Our starting design is a 64-residue minibinder, which lays its first strand alongside a strand of the target, a MaoC family dehydratase N-terminal domain-containing protein from Bradyrhizobium. Every structure and binding verdict here is computed, not measured.

The target reads: MEELRKIDKTFIGRKRSSTSIKVEASQLRMFLTSTGEDGPIFRDLEVARAAGFRGIPIPATYLFCLHLLSAKEPYDFYRGIGIEVGRLLHGEQSFVYHGPVCVGDVLSFEAKISDVVDKKEGAMTLVTQHVYVENQEKQHVADMIVNTVVLNSIVEGAIA

The starting binder reads: MRYLSFDIFIRILYPTEFANPEDVIEQARRMHKPDEMEAEEIEKDGQPYLEITLRFTGFIPVVN

The binder's Phe9, Arg11 and Leu13 make backbone hydrogen bonds to the target's Gln93, Phe95 and Tyr97. Just past that strand, its Phe18 rests on the target's Gly99 and Pro100. From the binder's helix, Arg30 forms a salt bridge with the target's Glu37, while Met31 settles among the target's Phe31, Thr35, Glu37 and Pro59. Every change we try is made to the binder.

Trial 1 is Ile60Tyr, and predicted affinity stays about flat. The isoleucine, on the third strand, lies against the target's Leu89, whereas tyrosine finds no lasting partner. That contact seems dispensable, and the starting design remains the running best.

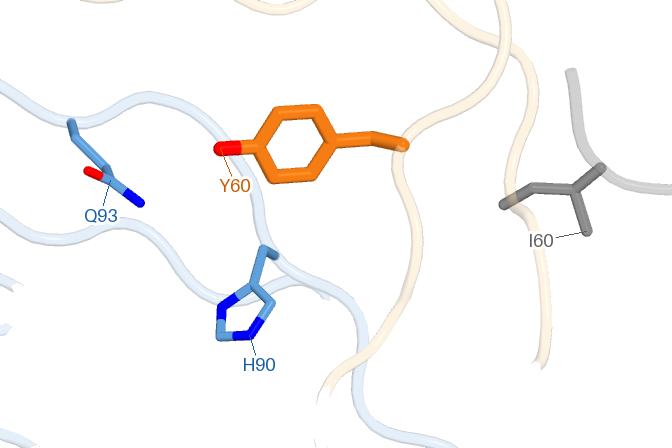
Ile60Tyr near the target's His90 and Gln93, with the old binder laid onto the new pose, the old side chain gray, the new one orange and target residues blue. In every panel, a dashed line is a polar contact in that particular model; the text counts only contacts that most of the models share.

Trial 2 is Ala19Gly, and the computed verdict is worse binding. This loop alanine only grazes the target's Phe53, and glycine loses even that. The target's His98 also trades the binder's Pro15 for Phe18, so a more flexible loop may be settling differently.

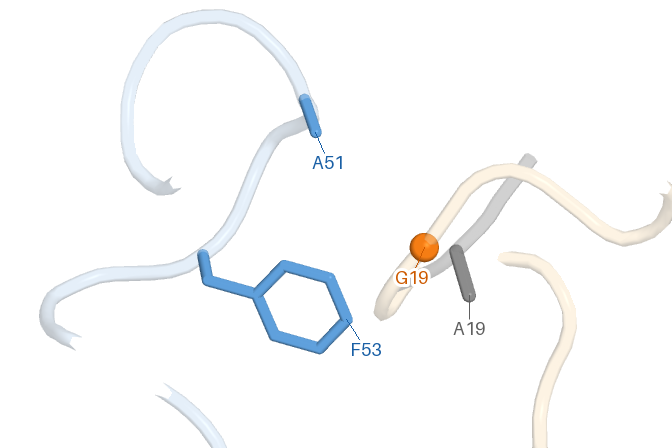
Ala19Gly beside the target's Ala51 and Phe53.

Trial 3 combines Arg11Ser, Phe18Trp and Tyr49Leu, and is expected to leave the binder far less able to bind. Beforehand, Arg11 lies on the target's Ser94, Phe18 covers its Gly99 and Pro100, and Tyr49 brushes its Tyr97 and His98. Afterwards there is no reliable pose, and we cannot single out a cause.

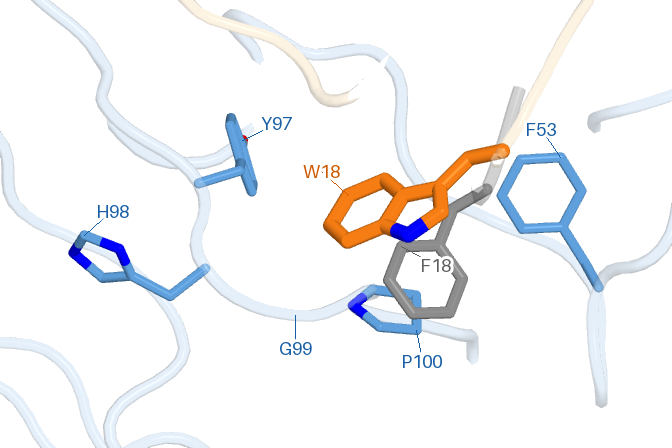
Phe18Trp with the target's Phe53 and Tyr97 through Pro100.

In trial 4, with Ile12Asn and Ile60Ala, predicted association is strongly disfavored relative to the running best. The isoleucines had met the target's Ala60 and Thr61, and its Leu89, respectively; now the binder cannot be placed with confidence. Burying a polar amide at position 12 could be costly, though the alanine may contribute.

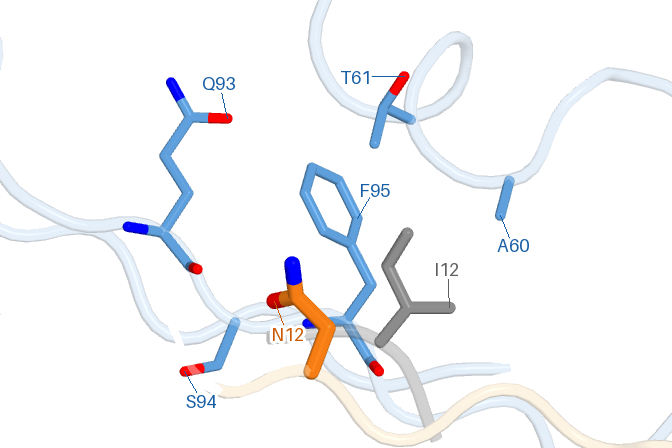
Ile12Asn near the target's Ala60, Thr61 and Phe95, with the variant laid onto the earlier design's pose.

The thing to know about trial 5, Phe9Leu, is that it leaves the modelled interaction about the same. Leucine keeps both the contact with the target's Glu92 and the backbone bond to its Gln93, so the ring appears unnecessary. We stay with the starting design.

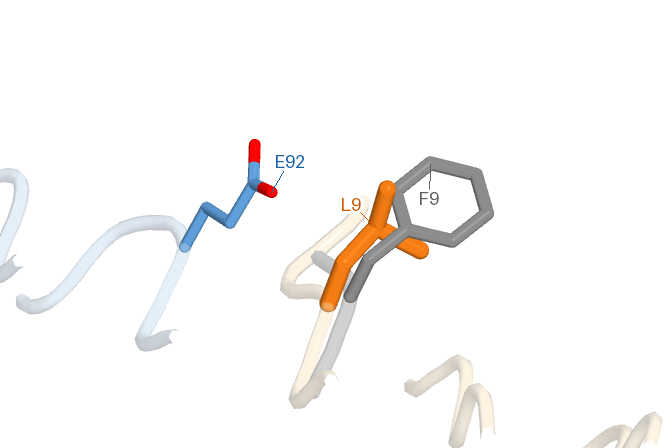
Phe9Leu beside the target's Glu92.

Trial 6 is Ile10Met, and predicted affinity goes down. Isoleucine sits against the target's Phe95, while methionine reaches to its Thr61 instead. A branched, strand-friendly side chain against an aromatic ring is probably the better fit.

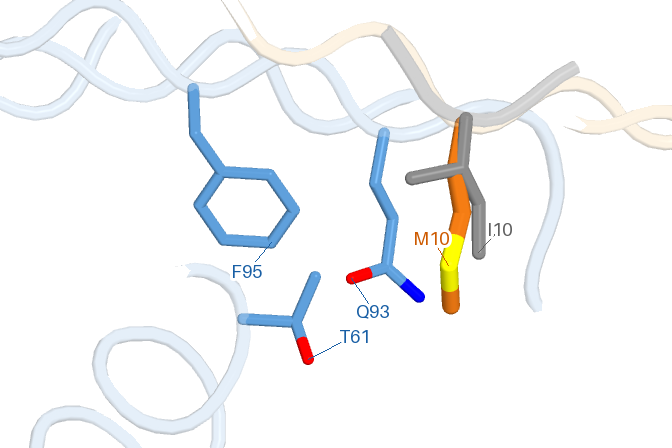
Ile10Met with the target's Thr61, Gln93 and Phe95.

Trial 7 is Phe18Leu, and the computed verdict is steady binding. Leucine covers the target's Gly99 and Pro100 just as phenylalanine does, suggesting that either hydrophobic side chain serves this loop. The running best is unchanged.

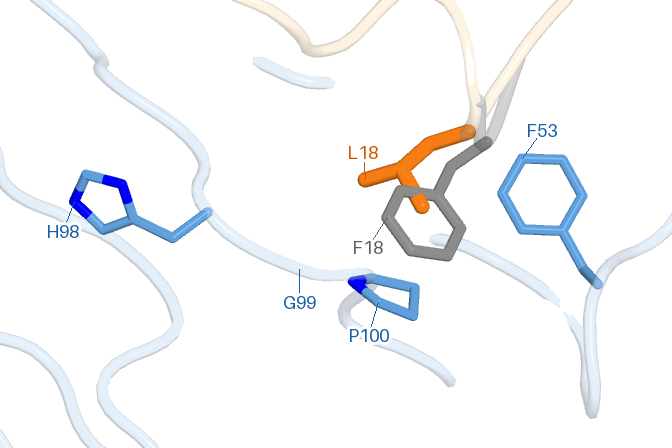
Phe18Leu with the target's Phe53, Gly99 and Pro100.

Trial 8 pairs Phe6Tyr with Leu13Gly, and is expected to leave the binder better able to bind. Phe6 has no persistent contact, but tyrosine lightly touches the target's Leu89 and His90. Glycine gives up leucine's contact with the target's Val96 while keeping the backbone bonds. Either the added hydroxyl or the reduced bulk might help, and both go into the new running best.

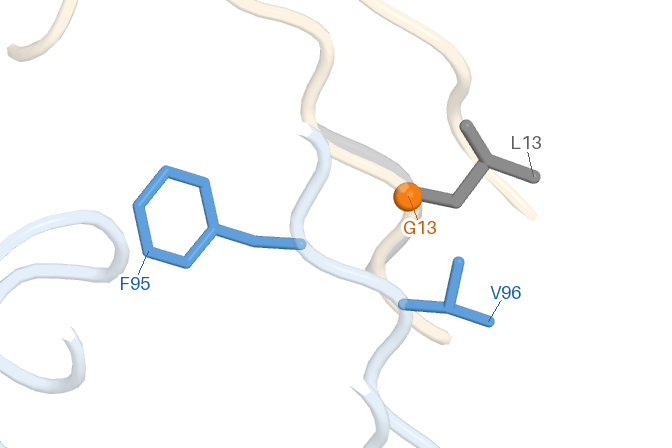
Leu13Gly beside the target's Phe95 and Val96.

In trial 9, with Arg11Tyr, Gly13Ile and Ile60Val, predicted association is less favorable. Tyrosine loses the salt bridge that Arg11 makes to the target's Glu92 in the running best. Isoleucine restores contact with the target's Val96, while valine keeps its Leu89 but loses its Leu151. Elsewhere, the binder's Met31 leaves the target's Thr35, and its Tyr49 loses a hydrogen bond to the target's Tyr97 backbone. Any of these could matter.

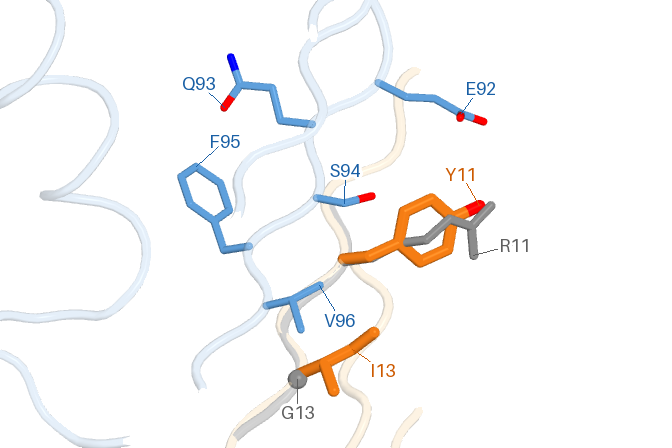
Arg11Tyr and Gly13Ile along the target's Glu92 through Val96.

Trial 10, Gly13Ile with Phe18Val, weakens the modelled interaction. Isoleucine again reaches the target's Val96, while valine keeps its Pro100 but trades Gly99 for Phe53. The binder's Pro15 leaves the target's His98, and the Tyr49 bond disappears again. That recurring loss hints that isoleucine crowds this spot, although it is never tested alone.

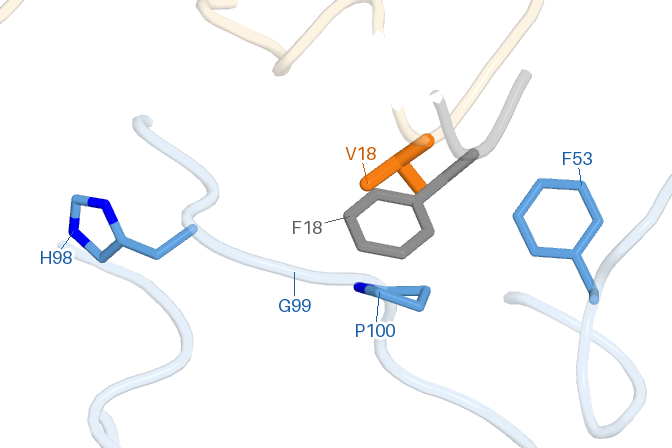
Phe18Val with the target's Phe53, Gly99 and Pro100.

Trial 11 is Arg30Trp, and predicted affinity drops sharply. Arginine's salt bridge to the target's Glu37 gives way to a ring that merely skims Glu37 and Asp38. This acidic patch apparently calls for a positive charge.

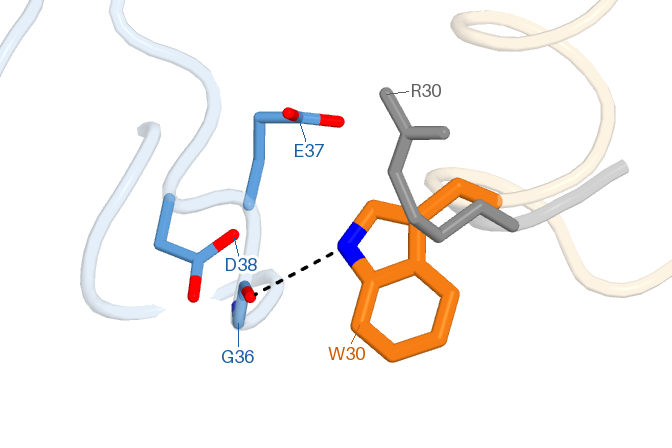
Arg30Trp near the target's Gly36, Glu37 and Asp38.

Trial 12 brings Phe9Met and Met31Arg, and the computed verdict is much worse binding. No dependable pose remains to show Phe9's former contacts with the target's Glu92 and Gln93, or Met31's with its Phe31 pocket. Since position 9 tolerated leucine, a charge forced into that pocket is the likelier cause, though unproven.

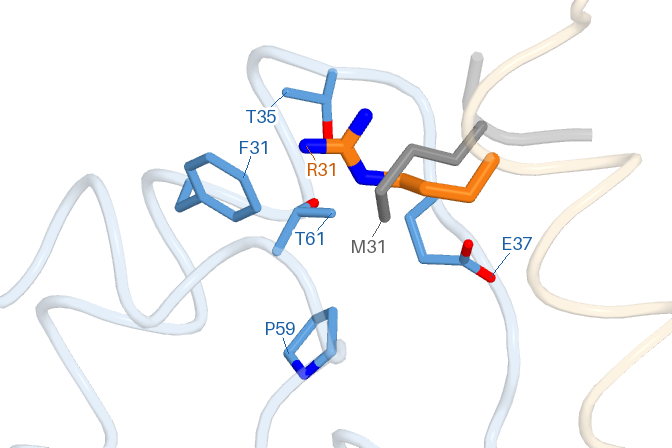
Met31Arg among the target's Phe31, Thr35, Glu37, Pro59 and Thr61.

Trial 13 combines Arg11Lys, Ile12Val and Tyr49Thr, and is expected to leave the binder far less able to bind. Lysine preserves arginine's contacts, salt bridge included. But the shorter valine hardly reaches the target's Ala60 and Thr61, threonine loses the bond to its Tyr97, and the binder's Pro15 leaves the target's His98. The contacts point toward positions 12 and 49 without separating them.

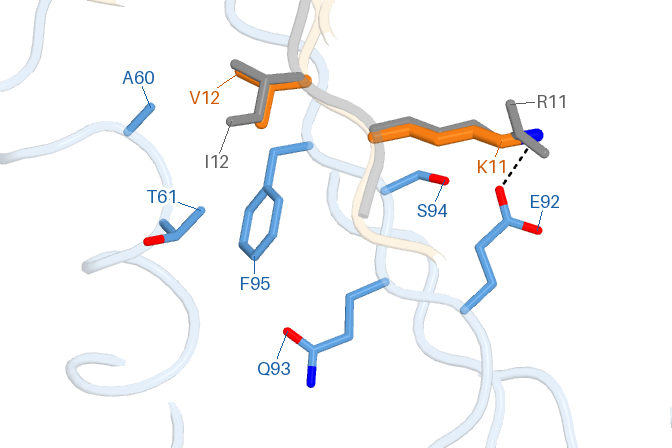
Arg11Lys and Ile12Val with the target's Ala60, Thr61 and Glu92 through Phe95.

In trial 14, with Leu4Glu, predicted association is favored over the running best. Leucine, early in the first strand, by now only brushes the target's Met124, whereas glutamate forms a salt bridge with its Lys120. That charge pairing plausibly explains the gain, and we carry it forward.

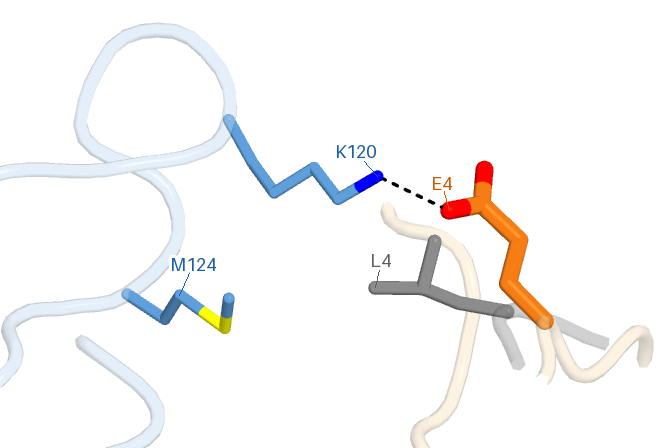
Leu4Glu with the target's Lys120 and Met124.

Trial 15, with Gly13Ala, Phe18Leu and Val24Met, strengthens the modelled interaction. Alanine regains the target's Val96 with just a methyl group, and the binder's Lys44 now meets Val96 too. Leucine keeps the loop contacts, and neither residue at helix position 24 holds a contact with the target. Alanine is a tempting explanation, but it is not isolated, and all three changes join the running best.

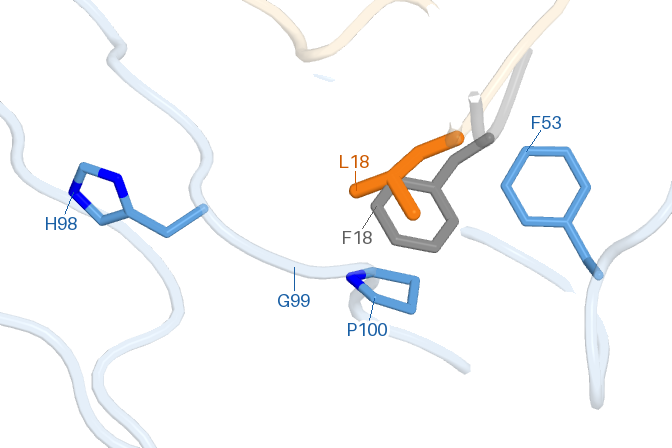
Phe18Leu with the target's Phe53 and His98 through Pro100.

Trial 16 combines Ala19Gly, Met31Gln and Ile60Tyr, and predicted affinity is about level. Glycine, like alanine, grazes the target's Phe53. Glutamine keeps the target's Phe31 and Thr35, exchanging its Glu37 and Pro59 for a hydrogen bond to its Thr61. Tyrosine keeps the target's Met124 but leaves Leu89, which the binder's Tyr6 picks up, and the Glu4 salt bridge is lost. Gains and losses may cancel, and the running best stands.

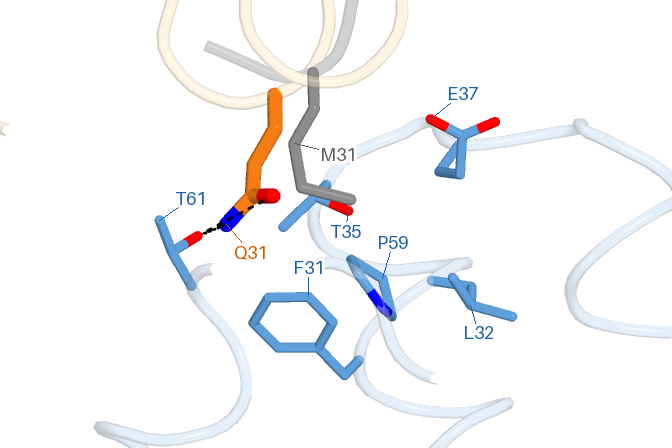
Met31Gln among the target's Phe31, Thr35, Glu37, Pro59 and Thr61.

The overall best therefore comes from trial 15, carrying Leu4Glu, Phe6Tyr, Leu13Ala, Phe18Leu and Val24Met. It is predicted to bind far better than the start, in a confidently modelled pose where Tyr6 hydrogen-bonds to the backbone of the target's His90.

Its sequence is: MRYESYDIFIRIAYPTELANPEDMIEQARRMHKPDEMEAEEIEKDGQPYLEITLRFTGFIPVVN

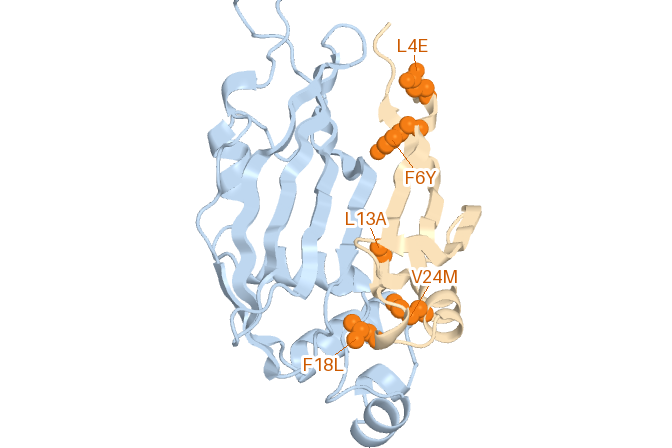
The final complex, with the target pale blue, the binder pale orange and side chains that differ from the start as orange spheres.

So what does this target want? The predictions favor a binder strand paired through positions 9, 11 and 13 with the target's Gln93, Phe95 and Tyr97. Along it, they favor isoleucine at 10 and, less certainly, isoleucine at 12 and something small at 13. They favor complementary charges: the binder's Arg30 against the target's Glu37, Glu4 against Lys120, and possibly Arg11 against Glu92. The binder's Tyr6 and Tyr49 offer hydrogen bonds to the target's backbone, though neither is tested alone.

Phenylalanine or leucine serves at binder positions 9 and 18, position 60 accepts isoleucine or tyrosine, and position 31 seems to suit an uncharged side chain such as methionine. The predictions argue against tryptophan at 30, methionine at 10 and glycine alone at 19. From combined changes only, they also caution against arginine at 31, isoleucine at 13, and a smaller or polar residue at 12.